# Editing a nanobody against an HxlR-family regulator

The target was an HxlR-family transcriptional regulator from the PVC group of bacteria, possibly a single domain of the protein.

Target sequence: MTNQIAAAKSKCPLTDLVDIIGGRWKVLALWRLIDGCKRFTELRRAMPGVTQKMLTQQLRQLEEDGLVTRKIYPQVPPKVEYRLTKTGEELCTLLVTLADWATLHMPALEAGKVTKKRMTETQEVIV

Starting nanobody: QVQLVESGGGLVQPGGSLRLSCAASGFVFSLFTMNWYRQVPGQGLEWVTSISTTGTTTYADSVKGRFTVSRDNPKSTVSLQMNSLKPEDTGVYYCMANFRPLPDPKHWGQGTQVTVSS

In silico complex, binder last:
């Protein structure tokens, strides 16, 4: 029950965090909110390829994790806006650092994989 | 709502100085690269300078050594100190904010006029 969940989450905070933000849509949704509150349709338009069902699920999970908050305006039709919480903003700061690292290193990592594969194939043919 | 409001423009004699300011609101300012562009009469929009989230600055060759960009994240402002102004620096100066991990959106201010003339 509660202890079981707590024990699973206490093994490694970083792997727990990766599970929380894993998948392409959660990080992109967070990033689309760094420049202000957005309605659902604005977010979906800024996230090509996401379905309405998937975005609904991602936003719910982000809200449950305390990274995003939803504000409902009782109008006709109802207005719903999403925004980052303070915790969500702090996480985005860390994610930008990781994105910077990825920008710097991923091209070299991919180039290394291509070069190694070509060298391996050449050796096999010659040998 | 994202807003960028430039100020500090005006008329100044050649060799003079101006300090432009850009007040930002509606976004997580510290995560955005801040940029100055200018629209020079008879020419297109020209990049002037950028300041990264960590404070690293870059400048167009035409302004290097004369212009200094700075940012104040707690106040959500970016400033451009312009020294040794020349008539060719005349134009409308725009503040622009972009979030480097994504190609869009880019947020633009309304601009402030700088006129360098005798």
């Amino acid at each position: 029950m509660t202890n079981q969940i707590a024990a699973a989450k206490s093994k490694c905070p970083l792997t727990d965090l990766v599970d929380i933000i894993g998948g392409r849509w959660k990080v992109l949704a967070l990033w689309r909110l760094i420049d202000g509150c957005k309605r659902f349709t604005e977010l979906r338009r800024a996230m090509p390829g996401v379905t309405q069902k998937m975005l609904t699920q991602q936003l719910r999970q982000l809200e449950e994790d305390g990274l995003v908050t939803r504000k409902i305006y009782p109008q006709v039709p109802p207005k719903v806006e999403y925004r980052l919480t303070k915790t969500g903003e702090e996480l985005c700061t860390l994610l930008v650092t990781l994105a910077d690292w990825a920008t710097l290193h991923m091209p070299a990592l991919e180039a290394g994989k291509v070069t190694k594969k070509r060298m391996t194939e050449t050796q096999e043919v010659i040998v | 709502q994202v807003q960028l409001v430039e100020s500090g423009g005006g008329l100044v004699q050649p060799g003079g100085s101006l300090r432009l300011s850009c007040a930002a609101s509606g976004f997580v300012f510290s995560l955005f690269t801040m940029n100055w562009y200018r629209q020079v009469p008879g020419q297109g929009l020209e990049w002037v300078t950028s300041i990264s989230t960590t404070g690293t600055t870059t400048y167009a060759d035409s302004v290097k050594g004369r212009f200094t960009v700075s940012r104040d994240n707690p106040k959500s402002t970016v400033s451009l100190q312009m020294n040794s102004l020349k008539p060719e620096d005349t134009g409308v100066y725009y503040c622009m904010a972009n979030f480097r991990p994504l190609p869009d959106p880019k947020h633009w201010g309304q601009g402030t006029q700088v006129t360098v003339s005798s």

The site comprised helical target residues L28, W31, R32, I34, E89, C92, T93, V96, A99, D100 and T103, with strand residue L84 and loop residues D35 and G36. The nanobody approached mainly through CDR1 and CDR3. Numbering is sequential along each chain, not an antibody scheme.

All structures were computer models, and the binding effects were predicted from them, never measured. Each trial was compared with the baseline, the best design so far.

## Trial 1

F99I/D104E altered the binder's CDR3, where F99 rested against target W31, I34 and V96, and the backbone of D104 hydrogen-bonded to target R32. The predicted consequence for complex formation was a large loss. No reliable pose emerged. Isoleucine may have covered the hydrophobic patch less well than a ring, but the edits could not be separated.

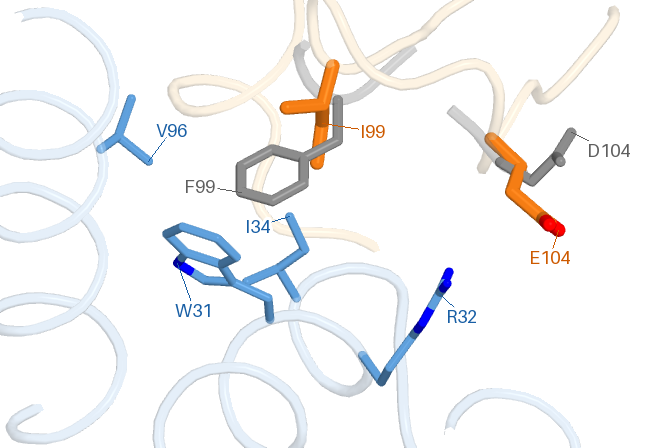
F99I/D104E overlaid on the baseline pose, with old side chains gray, new ones orange, and target W31, R32, I34 and V96 blue. These views use one predicted model apiece and draw its polar contacts as dashes; some don't hold up in repeat predictions, and the text doesn't count them.

## Trial 2

V28A shortened a CDR1 residue that touched target I34 and E89 and shared a main-chain hydrogen bond with I34. Carrying it, the nanobody was predicted to bind more weakly than the baseline. Its placement was uncertain, but alanine presumably offered too little nonpolar surface to I34.

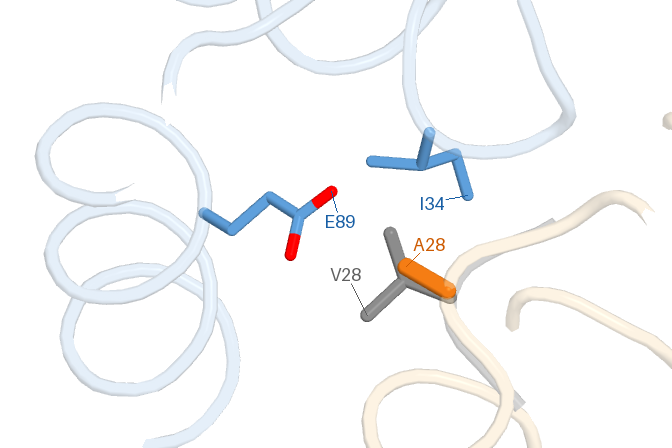
V28A beside target I34 and E89.

## Trial 3

G26R/D104S changed binder G26, which grazed target D35 and G36 from CDR1, and D104, whose backbone bonded to target R32. On this prediction, the pair would weaken binding. The model gave no dependable arrangement. Lost glycine flexibility or lost negative charge near R32 could each have contributed.

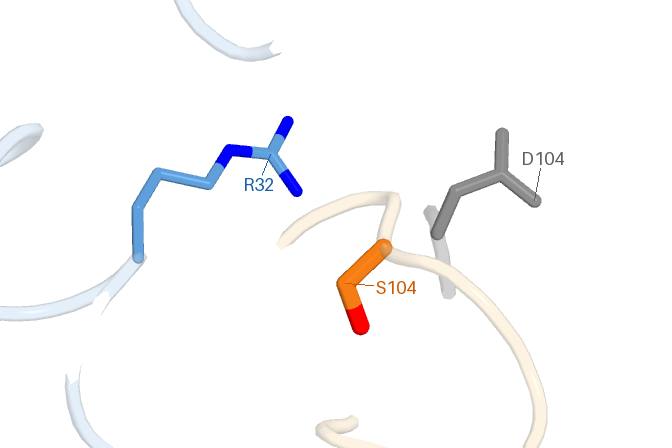
D104S superimposed on the baseline pose near target R32.

## Trial 4

F99S/P105F replaced the binder ring lying on target W31, I34 and V96, and a CDR3 proline that only brushed target R32 and D35. Interaction was predicted to be strongly disfavoured, and no convincing pose was found. Serine would poorly replace a hydrophobic ring, although removing proline might also have disturbed the loop.

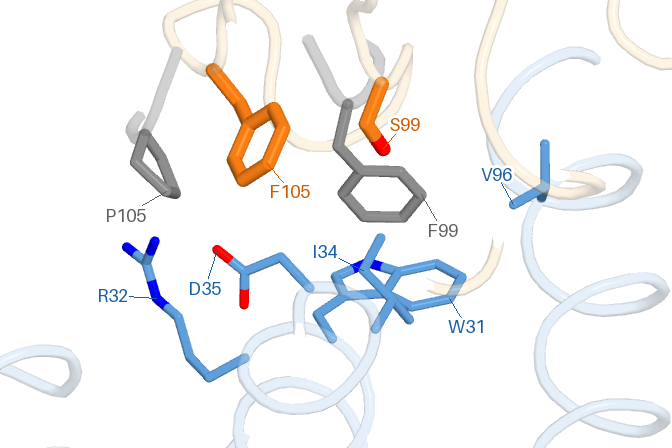
F99S/P105F with target W31, R32, I34, D35 and V96.

## Trial 5

V28R put a long, positive side chain where the binder's valine met target I34 and E89. As a result, predicted affinity was lost. Without a trustworthy pose, there was no evidence of a salt bridge to E89. The position seemed to need nonpolar packing more than a complementary charge.

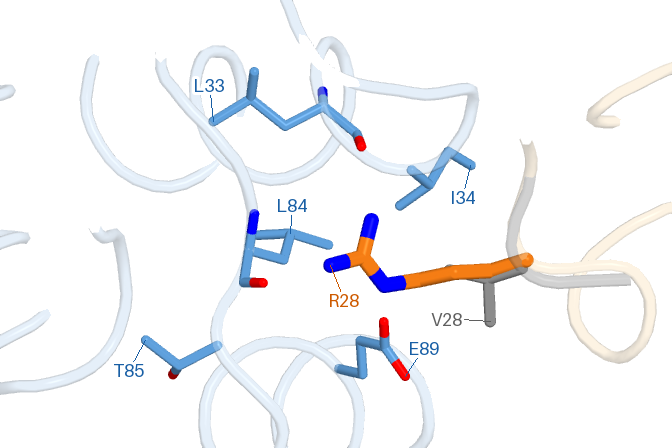
V28R overlaid on the baseline pose among target L33, I34, L84, T85 and E89.

## Trial 6

P105D introduced an acid at the binder proline skimming target R32 and D35. The computed effect on complex formation was negligible. The aspartate lay near the like charge of D35, and binder D104 lost its backbone hydrogen bond to R32. These changes looked unfavourable, so the contacts did not explain the tolerance. P105 was kept.

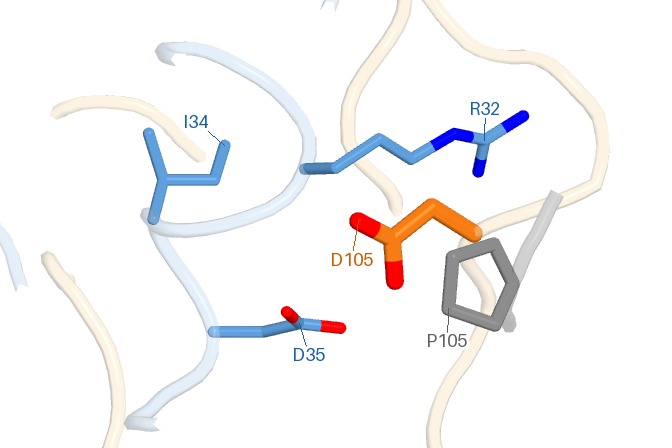
P105D near target R32, I34 and D35.

## Trial 7

D104L removed the charge from the binder residue whose backbone bonded to target R32. This variant was modelled as a weaker binder than the baseline, with no settled pose. Leucine retains the same backbone groups, so the aspartate side chain probably mattered itself, by shaping CDR3 or complementing the arginine.

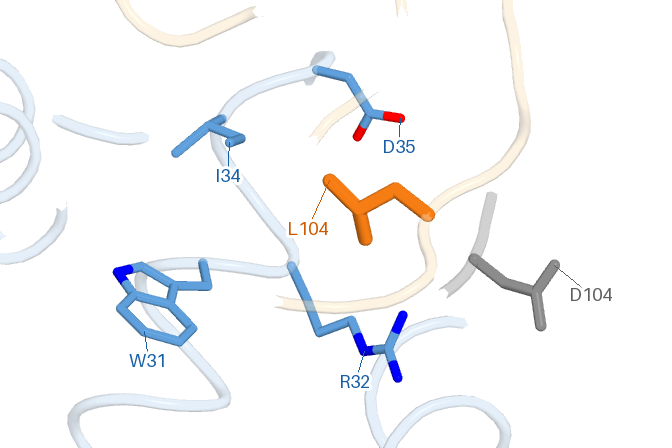
D104L with target W31, R32, I34 and D35.

## Trial 8

V28W/L102D changed the binder valine against target I34 and E89, and the CDR3 leucine against target L28, W31 and R32. Together they were predicted to make binding weaker. The complex could not be placed reliably. Tryptophan might have crowded its site, or aspartate spoiled a largely nonpolar contact.

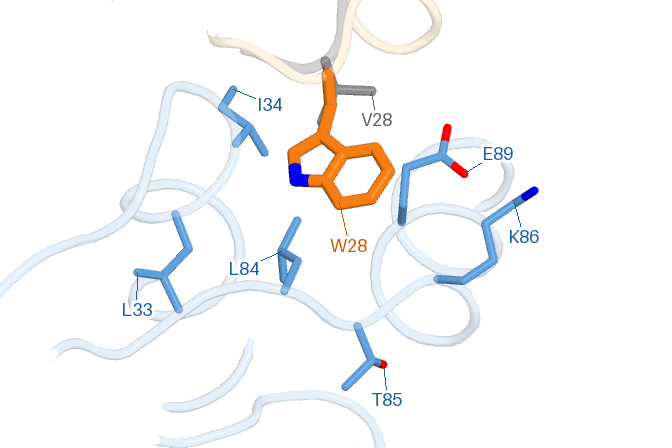
V28W among target L33, I34, L84, T85, K86 and E89.

## Trial 9

L102Q put a polar amide in place of the binder leucine contacting target L28, W31 and R32. Interaction was disfavoured in the model. Glutamine still lay against W31 and hydrogen-bonded to R32, but it no longer reached target L28, and binder D104 lost its backbone bond to R32. The new hydrogen bond apparently did not repay those losses.

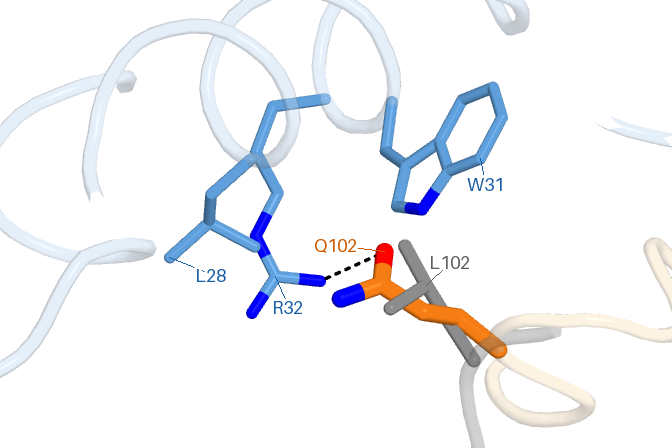
L102Q against target L28, W31 and R32.

## Trial 10

G26N/L102Q combined that substitution, beside target L28, W31 and R32, with a change to the binder glycine at the fringe of target D35 and G36. Computed affinity fell, and the pose was uncertain. L102Q had been unfavourable alone, so this showed only that G26N did not rescue it.

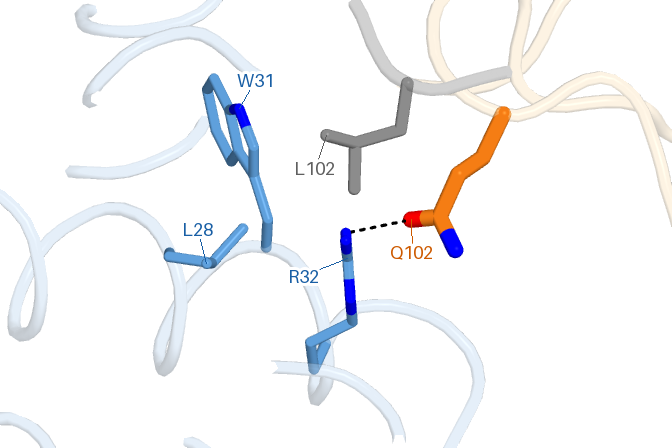
L102Q from the paired variant, with target L28, W31 and R32.

## Trial 11

L102W enlarged the binder side chain facing target L28, W31 and R32. The prediction for complex formation was a large loss. No credible pose resulted. Hydrophobicity alone was evidently insufficient, and the rigid indole may have been too bulky beside W31 and R32.

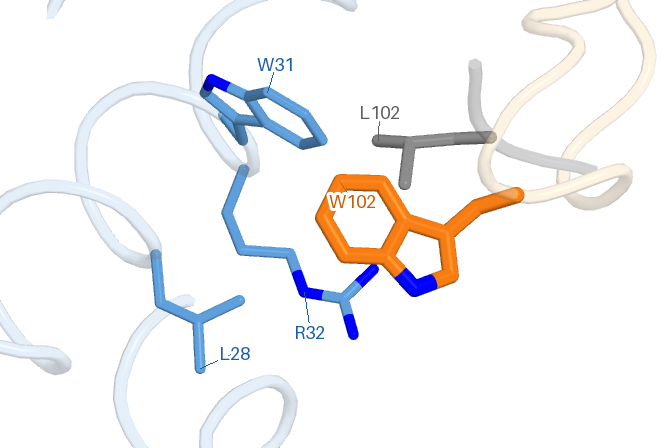
L102W beside target L28, W31 and R32.

## Trial 12

L102D tested aspartate alone in place of the binder leucine on target L28, W31 and R32. The nanobody was expected to bind less well than the baseline, and its position was unresolved. Any attraction to R32 probably could not offset placing a charge against nonpolar neighbours. This edit could therefore have accounted for trial 8 without V28W.

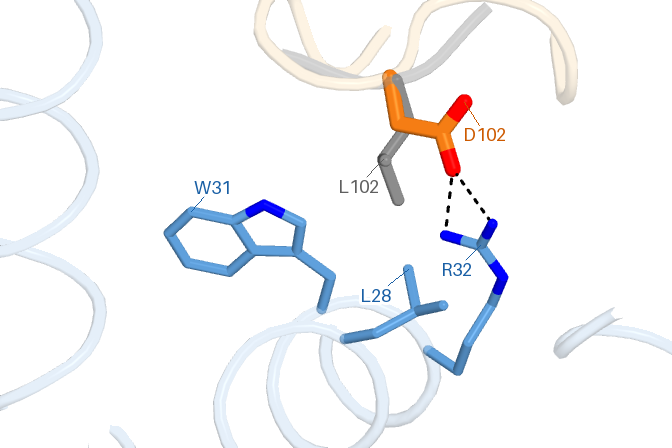
L102D with target L28, W31 and R32.

## Trial 13

N35Q/P101Y changed binder N35, a CDR1 residue without persistent target contact, and P101, which leaned on target W31 from CDR3. On this prediction, binding would be stronger, and the variant became the baseline.

Y101 packed against target W31, A99 and D100, and hydrogen-bonded to D100, T103 and the backbone of A99 and D100. Binder L31 picked up target V96 and binder P105 settled against target D35, while binder L102 left target L28. Tyrosine's ring and hydroxyl seemed well matched to this partly polar helix surface. Q35 still made no lasting contact, making Y101 the likelier contributor, though neither edit was tested alone.

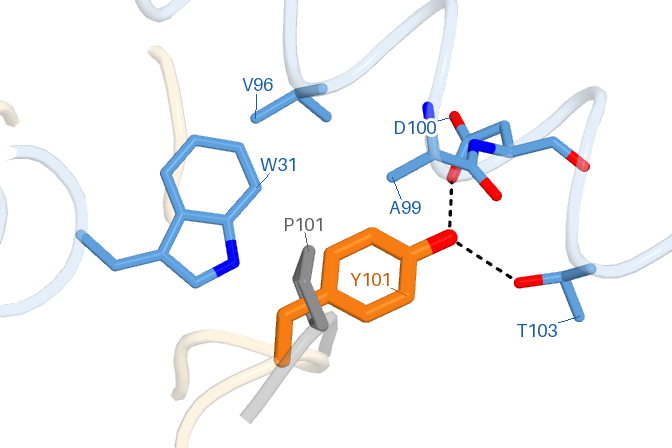
P101Y with target W31, V96, A99, D100 and T103.

## Trial 14

F32V reduced a CDR1 ring that lay against target I34 and D35. Interaction was predicted to be disfavoured. Valine made no sustained contact, and the pose shifted. Binder F99 left target W31 and V96 for D35, binder L102 gained I34 and D35, and Y101 lost its bond to the target D100 backbone. F32 thus appeared to help keep CDR3 in register.

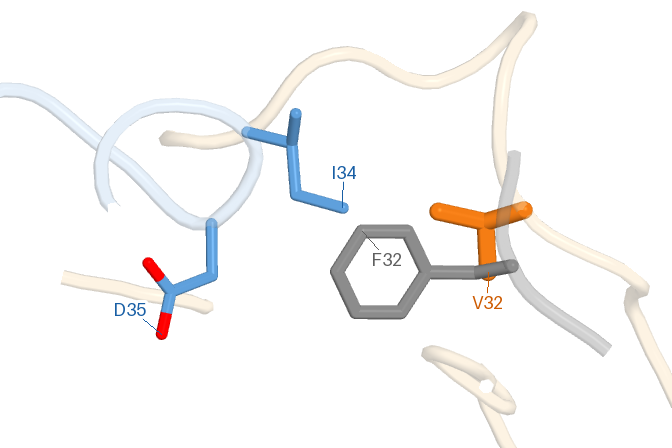
F32V near target I34 and D35.

## Trial 15

F99W/L102M altered the binder residues then contacting target W31, I34 and V96, and W31 and R32, respectively. Predicted affinity was neither appreciably gained nor lost, so the baseline stood.

W99 retained W31 and I34 but not V96, and M102 merely grazed target D35. Binder G26 gained a main-chain bond with target C37, and binder H107 bonded to the D35 backbone. Packing was lost between binder L31 and target C92, Y101 and target D100, and P105 and target D35. The gains and losses may have cancelled.

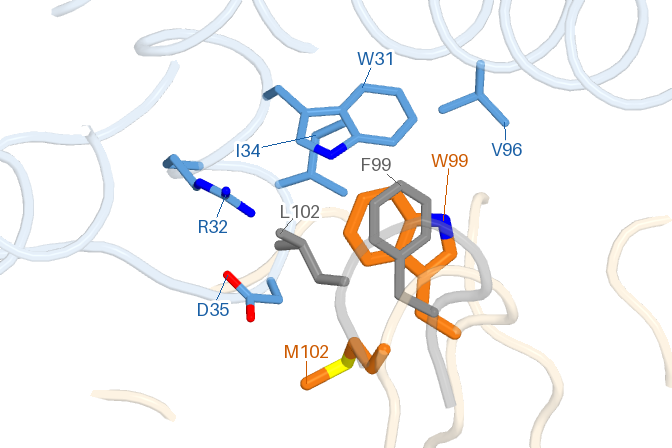
F99W/L102M with target W31, R32, I34, D35 and V96.

## Trial 16

V28L lengthened the binder side chain against target I34 and E89. The model indicated a gain in complex formation, and the edit was carried forward. Leucine preserved both contacts and the main-chain bond to I34. Binder V2, in the framework, regained target D35, while binder L31 lost target I34 and P105 lost D35. With the same partners as valine, leucine probably just filled the space better, consistent with the poorer showing of small alanine and charged arginine.

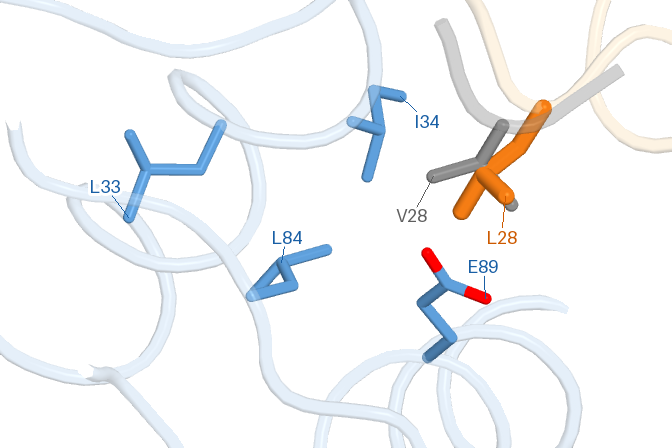
V28L among target L33, I34, L84 and E89.

## Trial 17

F27L exchanged the CDR1 ring resting on target D35 for an aliphatic side chain. Carrying it, the nanobody was predicted to bind more strongly, and it became the baseline. L27 still touched D35, and binder L31 recovered target I34. The smaller residue may have let CDR1 seat more closely, though the contacts offered little further explanation.

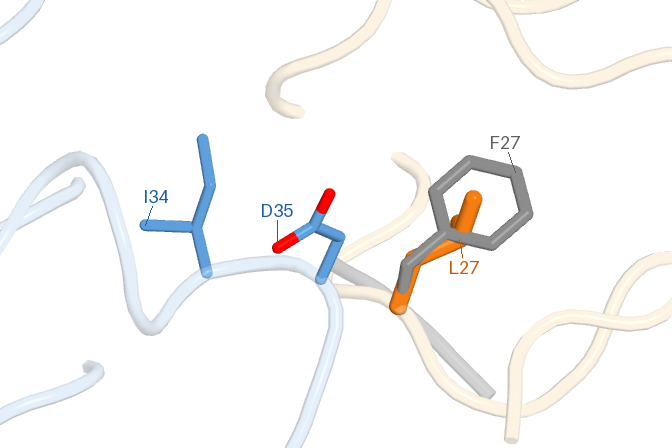
F27L beside target I34 and D35.

## What the target wants from a binder

The best design carried F27L/V28L/N35Q/P101Y. It was predicted to bind far better than the starting nanobody, with a confidently modelled interface.

Final sequence: QVQLVESGGGLVQPGGSLRLSCAASGLLFSLFTMQWYRQVPGQGLEWVTSISTTGTTTYADSVKGRFTVSRDNPKSTVSLQMNSLKPEDTGVYYCMANFRYLPDPKHWGQGTQVTVSS

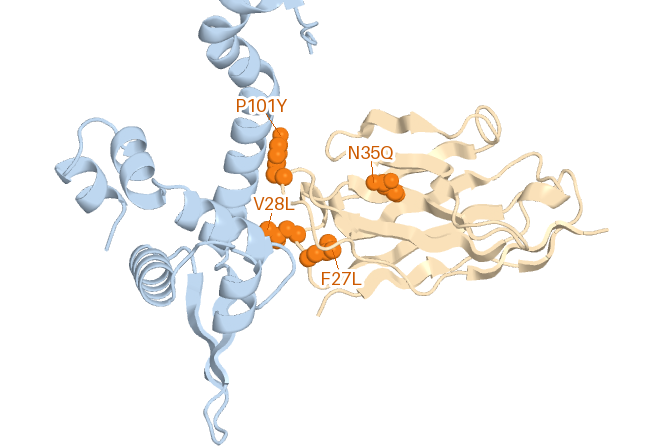
The final complex, with the target pale blue, the binder pale orange, and side chains differing from the start as orange spheres.

The predictions favoured nonpolar cover over target W31, I34 and V96. In CDR1, that meant leucine at binder positions 27 and 28, the latter keeping its main-chain bond to I34, and a phenyl ring at 32. Binder L31, never varied, spanned target I34, C92, T93 and V96. In CDR3, they favoured an aromatic residue at 99 and leucine at 102, although tryptophan and methionine were tolerated there together.

Polar contacts bordered this core. Binder Y101, introduced alongside Q35, hydrogen-bonded to the target helix at A99, D100 and T103, and binder D104 finished with both a backbone bond and a salt bridge to target R32. Binder R100 paired with target D100 and H107 bonded to target D35, though neither was tested.

The models argued against alanine or arginine at binder position 28, valine at 32, leucine at 104, and glutamine, aspartate or tryptophan at 102. Small or non-aromatic replacements at 99 were also suspect, but appeared only in pairs. At positions 28 and 102, a well-sized nonpolar side chain was favoured over a charge complementary to a nearby target residue.